# Point mutations in a nanobody against a KTSC domain-containing protein

The target was a KTSC domain-containing protein from Enterobacterales.

Target sequence: MKRHDINSSSLFRSAGFDPTSGVLELEYRNGTCRRWLAVPAHTYQGFCAALDQDAFFRESIDNRFFSMYQKSDA

Starting nanobody, numbered sequentially along the chain: EVKLVESGGGLVQPGGSLRLSCAASGFTFSDFTAGWYRQTPGKQRDLVADIQPSGFILYGDSVKGRFTISRDNTKNTVYLQMNSLKPEDTAVYYCAAKDLILGGGIYWGQGTQVTVSS

Backbone model:
Amino acid sequence: MKRHDINSSSLFRSAGFDPTSGVLELEYRNGTCRRWLAVPAHTYQGFCAALDQDAFFRESIDNRFFSMYQKSDA
Amino acid sequence: EVKLVESGGGLVQPGGSLRLSCAASGFTFSDFTAGWYRQTPGKQRDLVADIQPSGFILYGDSVKGRFTISRDNTKNTVYLQMNSLKPEDTAVYYCAAKDLILGGGIYWGQGTQVTVSS
């Protein structure tokens, strides 16, 4: 999954999306990563296009798809 | 060269209305997300509304139901209709535009003052 830095978000510092599987991964600025499953490509495109990505996340991603935390380094 | 020029700000009484306009040039406006932020002194800019090329619209919680964003791609213009204005809406309002790529920058206008005072 190719990752891209996010400089304009207070919540997130990077994002990755796999359009084949529909898996979205967001890295919080504290280093915690979460994945959302079955995310449509247009939803990820909306996140990228949003002026306020934190607000888009809260409205259109969080609690809209099954999600899981990824283990970071111990 | 990207330019965003705001107009329509001013002084209005509580309960009044204003319509802000932002004329865009120097890019294919229909391909960009356009929107409005506002800022009071000493605070960060807060999202008021955005409207994506897809038609998706997002409002800030404090303005939902009172403000309406719209765009006219034939005039390269985004509008903010502000109704039921309150003193807490007093701020400098900035037009903003962003292309669709992650990590793309935001282009800003110079801002227009809106003052709501009795």
């Amino acid at each position: 999954m190719k990752r891209h830095d996010i400089n304009s978000s207070s919540l997130f510092r990077s994002a990755g999306f796999d359009p084949t599987s529909g898996v979205l991964e967001l890295e919080y600025r504290n280093g915690t990563c979460r994945r959302w499953l079955a995310v449509p490509a247009h939803t990820y495109q909306g996140f990228c296009a949003a002026l306020d990505q934190d607000a888009f996340f809260r409205e259109s991603i969080d609690n809209r798809f099954f999600s899981m935390y990824q283990k970071s380094d111990a | 060269e990207v330019k965003l020029v705001e107009s329509g700000g001013g002084l209005v009484q509580p309960g009044g209305s204003l319509r802000l306009s932002c004329a865009a040039s120097g890019f294919t406006f229909s391909d960009f997300t356009a929107g409005w932020y506002r800022q009071t002194p000493g605070k960060q800019r807060d999202l008021v509304a955005d409207i994506q090329p897809s038609g998706f619209i997002l409002y800030g919680d404090s303005v939902k139901g009172r403000f309406t964003i719209s765009r006219d791609n034939t005039k390269n213009t985004v509008y903010l209709q502000m109704n039921s204005l309150k003193p807490e809406d007093t701020a400098v309002y900035y037009c903003a535009a962003k292309d669709l790529i992650l990590g793309g920058g935001i282009y800003w206008g110079q801002g227009t003052q809106v003052t709501v005072s009795s």

All structures and binding outcomes described here were predicted computationally, and none was measured in an assay.

## Round 1: A34M

Binder Ala34, in CDR1, made only marginal contact with target Leu51. The A34M variant was predicted to bind tighter than the starting design and became the reference, the design on which further mutations were made and judged.

Met34 remained at the fringe of target Leu51, but binder Leu47 gained contact with that leucine, and binder Leu102 with target Phe47 and Gln53. The methionine probably acted indirectly, perhaps by filling space within the nanobody and adjusting its binding surface.

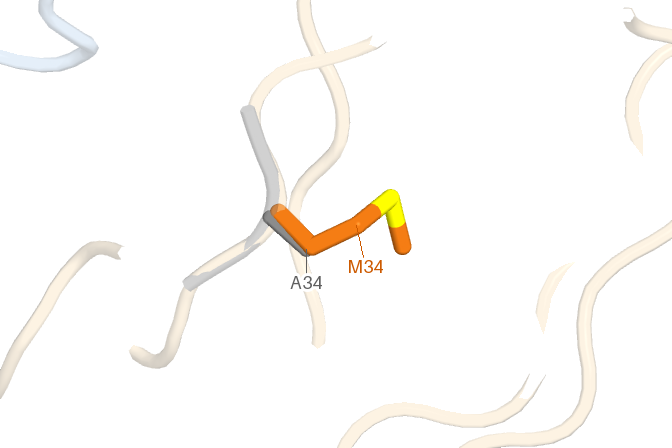
A34M, with the old side chain in gray and the new one in orange; target residues, otherwise blue, are too distant to be drawn. Dashes in these pictures mark polar contacts in a single prediction; the text counts only contacts that most of the models share.

## Round 2: Q52H

Binder Gln52, in CDR2, hydrogen-bonded to the backbone of target Gly46 and lay against Gly46 and Ala49. Histidine rendered the binder far less sticky toward the target in the prediction, and the reference was kept.

The variant could not be placed reliably on the target. A rigid imidazole ring may have been unable to reach the backbone as the flexible glutamine had.

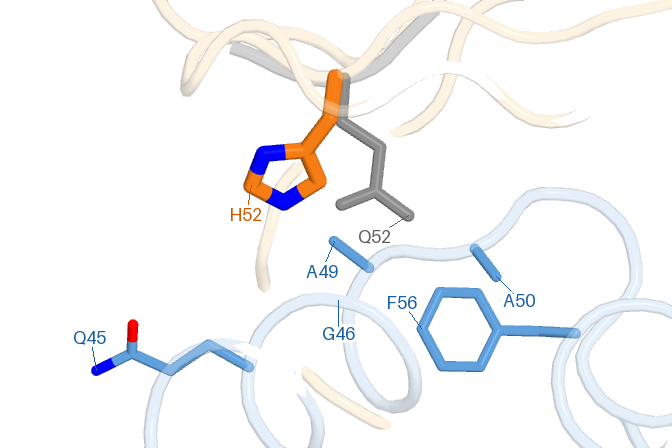
Q52H with target Gln45, Gly46, Ala49, Ala50 and Phe56.

## Round 3: G103N

Binder Gly103, in CDR3, only grazed target Asp5. Asparagine at this position appeared favorable to predicted binding, and A34M+G103N became the reference.

Asn103 formed hydrogen bonds to the backbone of target Asp5 and Asn7 and rested against Asn7. Binder Lys98 gained contact with target Ala50, while binder Leu102 exchanged its packing against target Gln53 for a backbone hydrogen bond. The small amide likely helped by fastening CDR3 to the target's N-terminal loop.

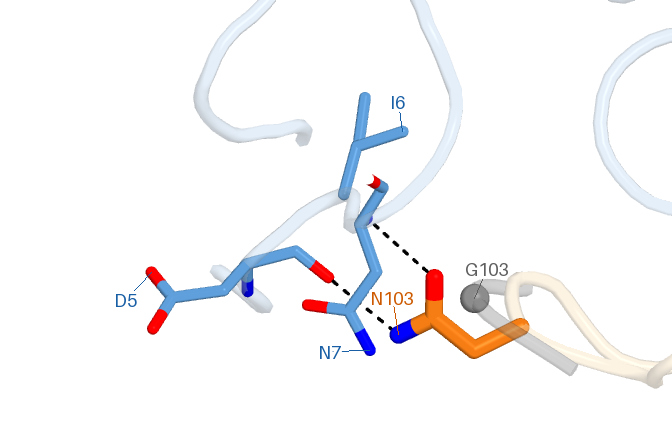
G103N with target Asp5, Ile6 and Asn7.

## Round 4: Q52N

This mutation shortened binder Gln52, which bonded to the backbone of target Gly46 and also touched Ala49. Were the binder to take on Q52N, the expected result would be a large loss of binding, so the reference stood.

No dependable binding arrangement emerged. Asparagine retains the amide but is one methylene shorter, which suggested that reach mattered as well as polarity.

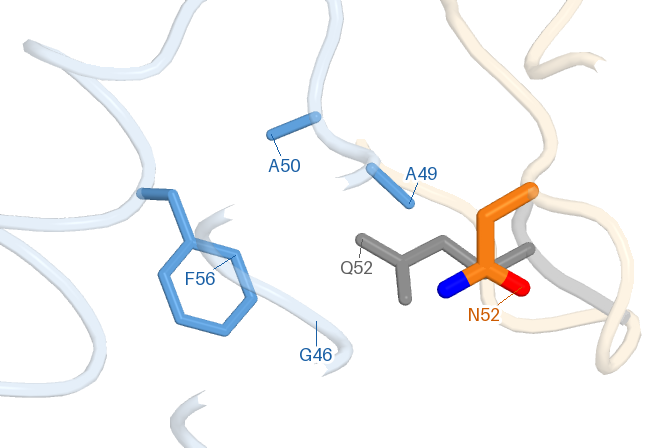
Q52N with target Gly46, Ala49, Ala50 and Phe56.

## Round 5: Q52H

Histidine was tried again, now in A34M+G103N, where binder Gln52 still engaged target Gly46 and Ala49. The variant was predicted to bind far more weakly than the reference and was dropped.

Its placement was again uncertain. The hydrogen bonds added by binder Asn103 apparently could not compensate for replacing the glutamine.

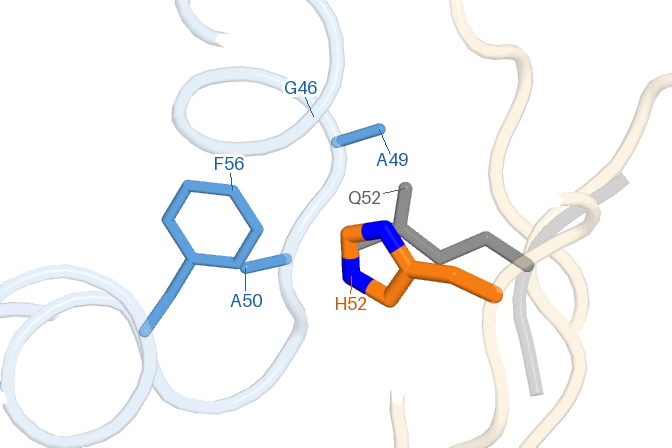
Q52H with target Gly46, Ala49, Ala50 and Phe56.

## Round 6: K98R

Binder Lys98, in CDR3, hydrogen-bonded to the backbone of target Cys48 and lay along Ala50 and Leu51. Arginine left the binder with much lower computed affinity, and lysine was retained.

Arg98 still touched target Leu51 but bonded to Ser8 and the Ala50 backbone instead of Cys48. Binder Leu102 lost its contact with target Phe47 and its hydrogen bond to Gln53. Although the charge was conserved, the broader guanidinium group seemed to require different partners, unsettling the rest of the loop.

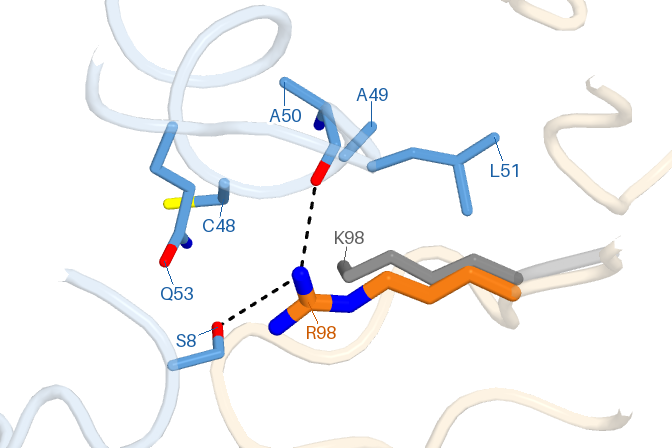
K98R with target Ser8, Cys48, Ala49, Ala50, Leu51 and Gln53.

## Round 7: L100V

Binder Leu100, in CDR3, sat against target Ala49. Placed in the reference, valine was favorable to modelled binding, and A34M+L100V+G103N was carried forward as the new reference.

Val100 touched the same alanine, so the contacts did not explain the gain. A compact, β-branched side chain may have supplied that packing with less conformational freedom to lose.

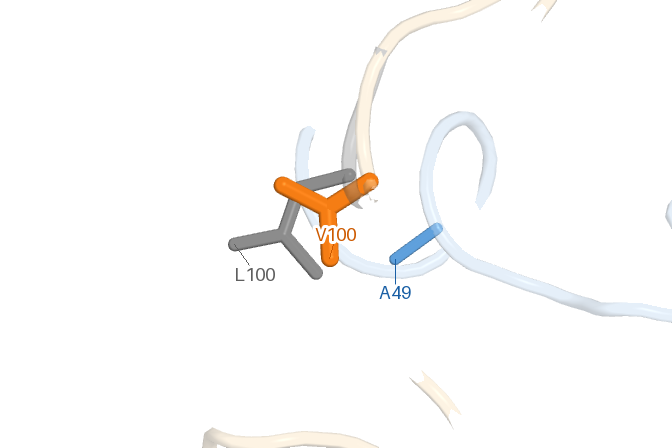
L100V with target Ala49.

## Round 8: D50R

Binder Asp50, in CDR2, touched target Leu51 and hydrogen-bonded to its backbone. Taking on arginine resulted in a severe loss of predicted binding, and the mutation was discarded.

The model found no trustworthy orientation for this variant. A carboxylate can accept a hydrogen bond from a backbone NH, whereas the arginine side chain is a donor and was probably also too large for the site.

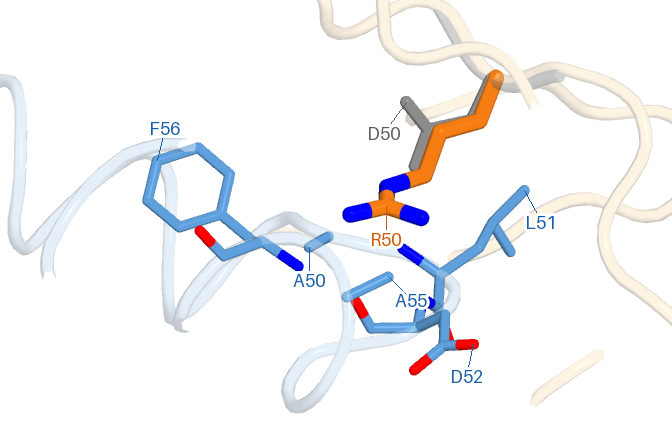
D50R superimposed on the reference pose, with target Ala50, Leu51, Asp52, Ala55 and Phe56.

## Round 9: G35M

Binder Gly35, in CDR1, scarcely contacted target Leu51. Compared with the reference, the G35M variant was expected to bind much more weakly, and glycine stayed.

The complex was too uncertain for contacts to be assigned. The absence of a side chain here may have left room for target Leu51, room that methionine would occupy.

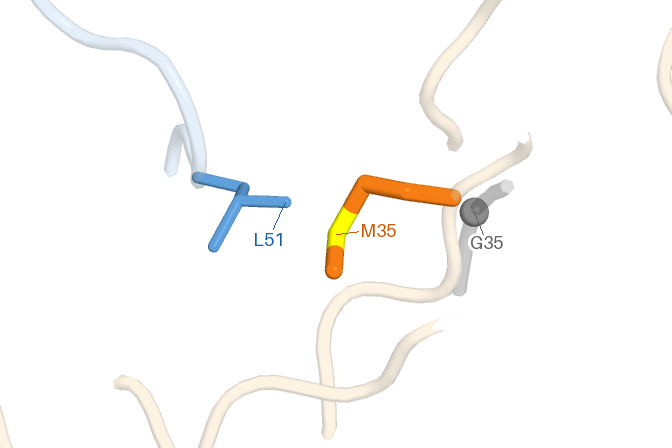
G35M with target Leu51.

## Round 10: F56L

Binder Phe56, in CDR2, had touched the target's own Phe56 in the starting design but had no consistent partner in the reference. Leucine made the modelled binder neither more nor less sticky, and the reference was unchanged.

Binder Leu56 did pack against target Phe56. That this brought no advantage suggested a peripheral position, where either hydrophobic residue was acceptable.

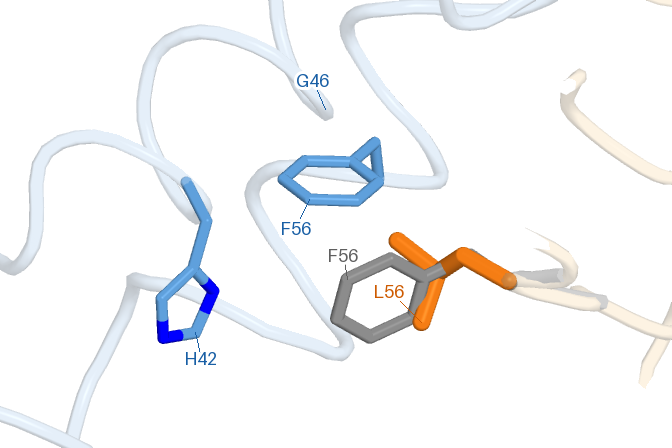
Binder mutation F56L with target His42, Gly46 and Phe56.

## Round 11: D50E

This mutation lengthened binder Asp50, which held target Leu51 through packing and a hydrogen bond to its backbone. D50E seemed inconsequential for predicted binding and was not adopted.

Glu50 preserved those interactions, touched target Ala50 and bonded to the backbone of target Asp52, while binder Asn103 stopped packing against target Asn7. Together with D50R, this implied that the site favored an acidic hydrogen-bond acceptor and allowed some latitude in length.

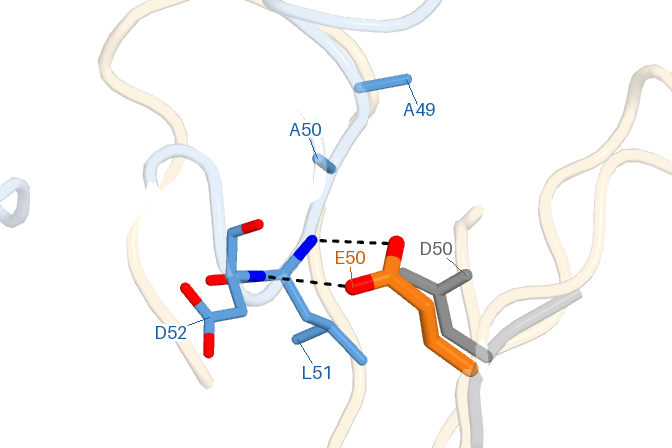
D50E with target Ala49, Ala50, Leu51 and Asp52.

## Round 12: A97M

Binder Ala97, at the base of CDR3, made only glancing contact with target Leu51. With methionine in its place, the computed result was a large loss of binding, and alanine was kept.

Met97 engaged the target no further, and binder Asn103 lost both its hydrogen bond and its packing with target Asn7. Extra bulk at the base of the loop may have displaced its tip.

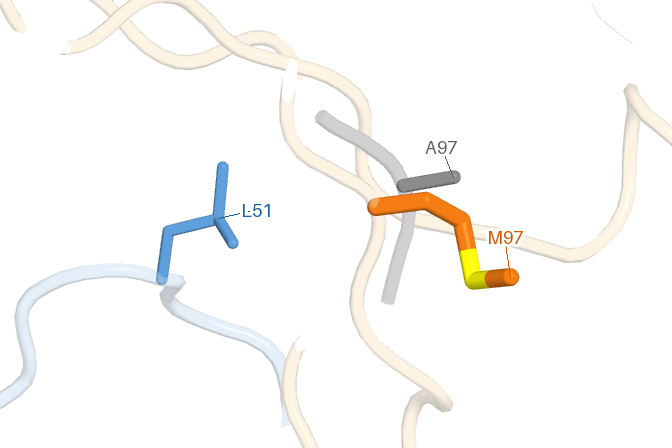
A97M with target Leu51.

## Round 13: G35Y

Tyrosine replaced binder Gly35, which lay at the edge of contact with target Leu51. The variant bound far more weakly than the reference in the prediction and was set aside.

It had no well-defined position on the target. A flexible side chain and an aromatic one had now fared alike, consistent with a need for open space beside target Leu51.

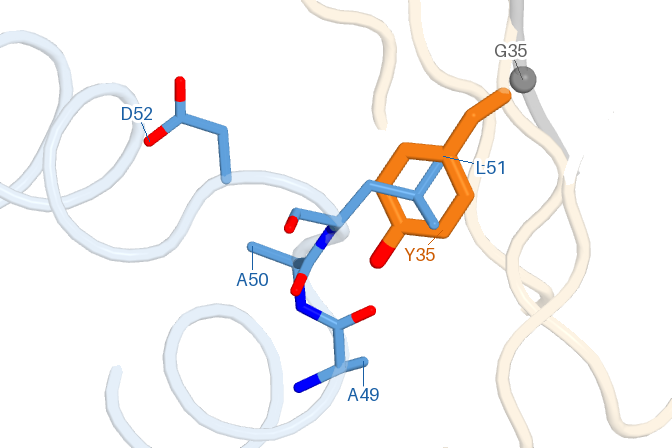
G35Y superimposed on the reference pose, with target Ala49, Ala50, Leu51 and Asp52.

## Round 14: V100Y

Binder Val100 rested on target Ala49. Tyrosine rendered the binder much less sticky in the model, so valine remained.

Tyr100 merely brushed target Cys48 and Ala49. The ring was probably too large to settle against this patch, in keeping with the predicted preference for valine over leucine.

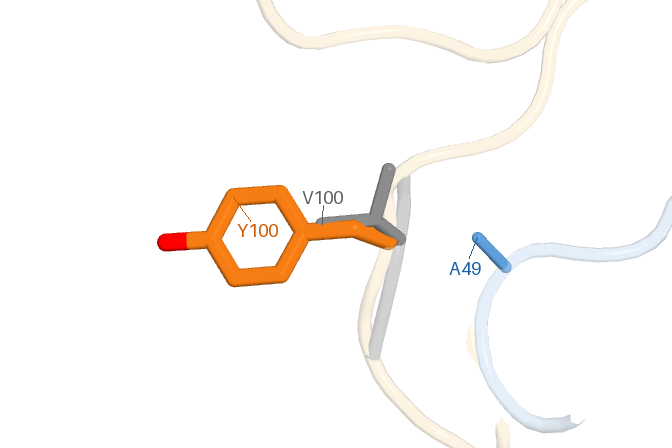
V100Y with target Ala49.

## Round 15: N103R

Binder Asn103 bonded to the backbone of target Asp5 and Asn7 and packed against the latter. Arginine appeared strongly unfavorable to predicted binding and was not retained.

Arg103 touched target Asp5 without forming a salt bridge, and the asparagine's hydrogen bonds disappeared. Binder Lys98 also lost contact with target Ala50. A short amide matched to the backbone apparently suited this loop better than a long side chain of complementary charge.

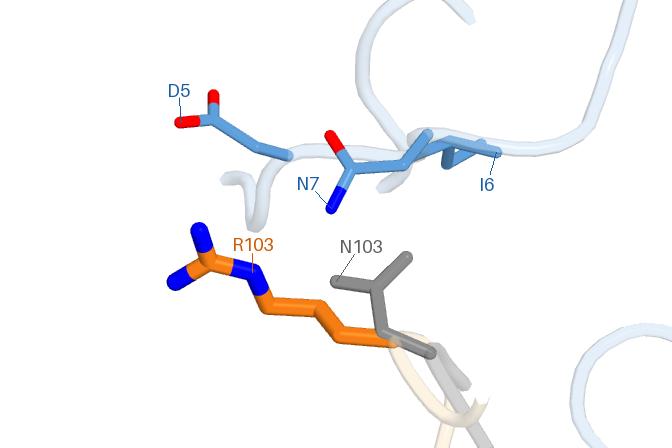
N103R with target Asp5, Ile6 and Asn7.

## Round 16: K98L

Leucine replaced binder Lys98, which bonded to the backbone of target Cys48 and contacted Ala50 and Leu51. Were the binder to adopt K98L, a steep loss of binding would be expected, and the reference was left as it was.

No reliable complex was obtained. Leucine offers a hydrocarbon surface but lacks the reach and terminal amine of lysine. As with K98R, giving up the bond to target Cys48 was a plausible cause.

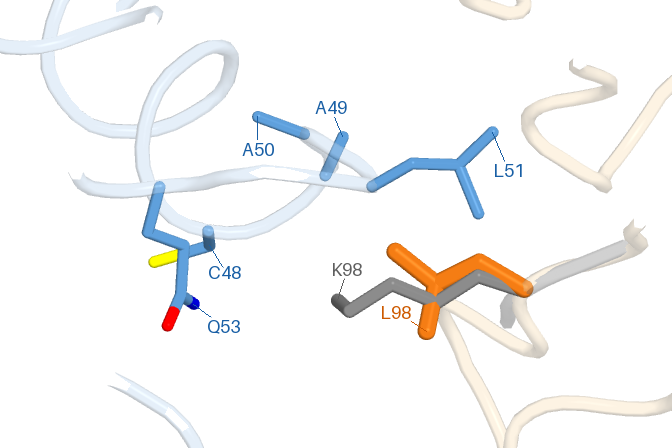
K98L superimposed on the reference pose, with target Cys48, Ala49, Ala50, Leu51 and Gln53.

## Round 17: I106P

Binder Ile106, near the end of CDR3, lay against target Leu51. The I106P variant was computed to bind much less tightly than the reference and was dropped.

Pro106 hardly reached target Leu51. Binder Lys98 shifted its packing from target Ala50 to Ala49 and gained a bond to the Ala50 backbone, while binder Leu102 lost target Ile6 and Phe47. Proline likely both removed hydrophobic contact and reshaped CDR3 through its constrained backbone.

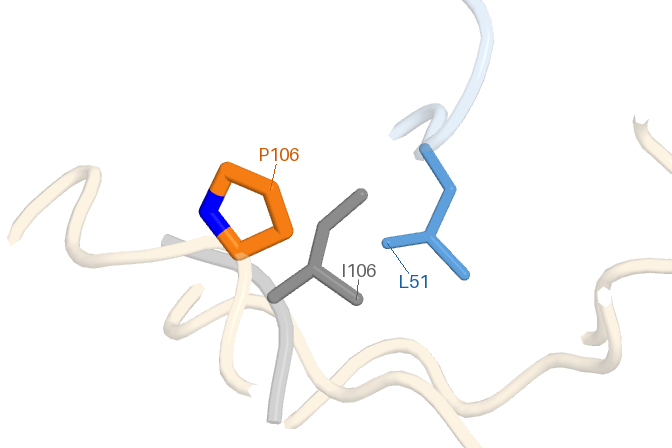
I106P with target Leu51.

## Round 18: K98R

Arginine was tested again, this time alongside binder Val100, in place of the Lys98 that engaged target Cys48, Ala50 and Leu51. It left the binder far less sticky in the prediction, and the reference held.

Arg98 again bonded to target Ser8 and the Ala50 backbone and touched Leu51. Binder Leu102 lost its contact with target Ile6 and its bond to Gln53. The repeated pattern suggested that the geometry of lysine mattered beyond its charge.

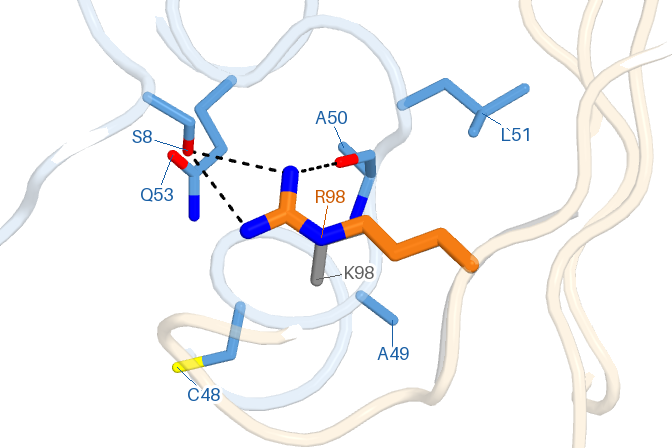
K98R with target Ser8, Cys48, Ala49, Ala50, Leu51 and Gln53.

## Final design: A34M+L100V+G103N

The best design was A34M+L100V+G103N. It was predicted to bind far better than the starting nanobody, and its interface was modelled with confidence.

Final sequence: EVKLVESGGGLVQPGGSLRLSCAASGFTFSDFTMGWYRQTPGKQRDLVADIQPSGFILYGDSVKGRFTISRDNTKNTVYLQMNSLKPEDTAVYYCAAKDVILNGGIYWGQGTQVTVSS

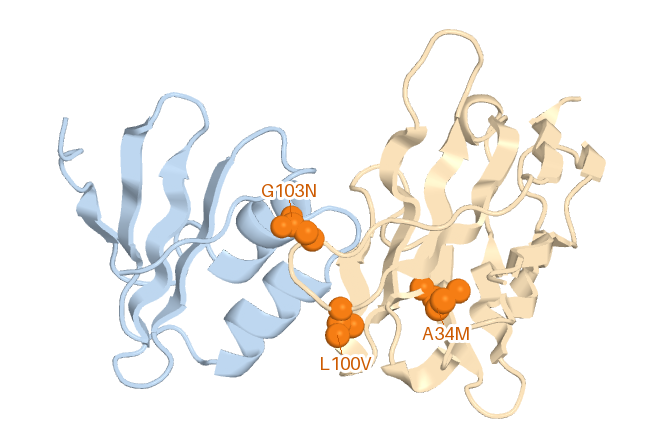
The whole final complex, with the target in pale blue, the binder in pale orange and the side chains of A34M+L100V+G103N as orange spheres.

## What the predictions favored

The modelled interface centered on target Leu51, a loop residue surrounded by binder Thr33, Tyr37, Asp50, Ala96, Lys98 and Ile106. Binder Leu102 covered target Ile6, Phe47 and Cys48. Elsewhere, binder Leu58 met target Ala55 and Glu59, and binder Lys64 formed a salt bridge with Glu59. Of these binder positions, only 50, 98 and 106 were tested by mutation.

Polar recognition was directed mostly at the target's backbone, so the predictions favored side chains of suitable reach and hydrogen-bonding character. These were binder Gln52 for target Gly46, binder Lys98 for target Cys48, aspartate or glutamate at binder position 50 for target Leu51, and binder Asn103 for target Asp5 and Asn7. Among the binder's nonpolar positions, they favored compact valine at 100, isoleucine at 106 and, probably for internal support, methionine at 34. Position 56 accepted phenylalanine or leucine.

The predictions argued against bulky residues at binder positions 35, 97 and 100, arginine at 50 or 103, leucine at 98 and proline at 106. Even modest exchanges such as Q52N, Q52H and K98R carried large predicted penalties where the original side chain already reached the target's backbone.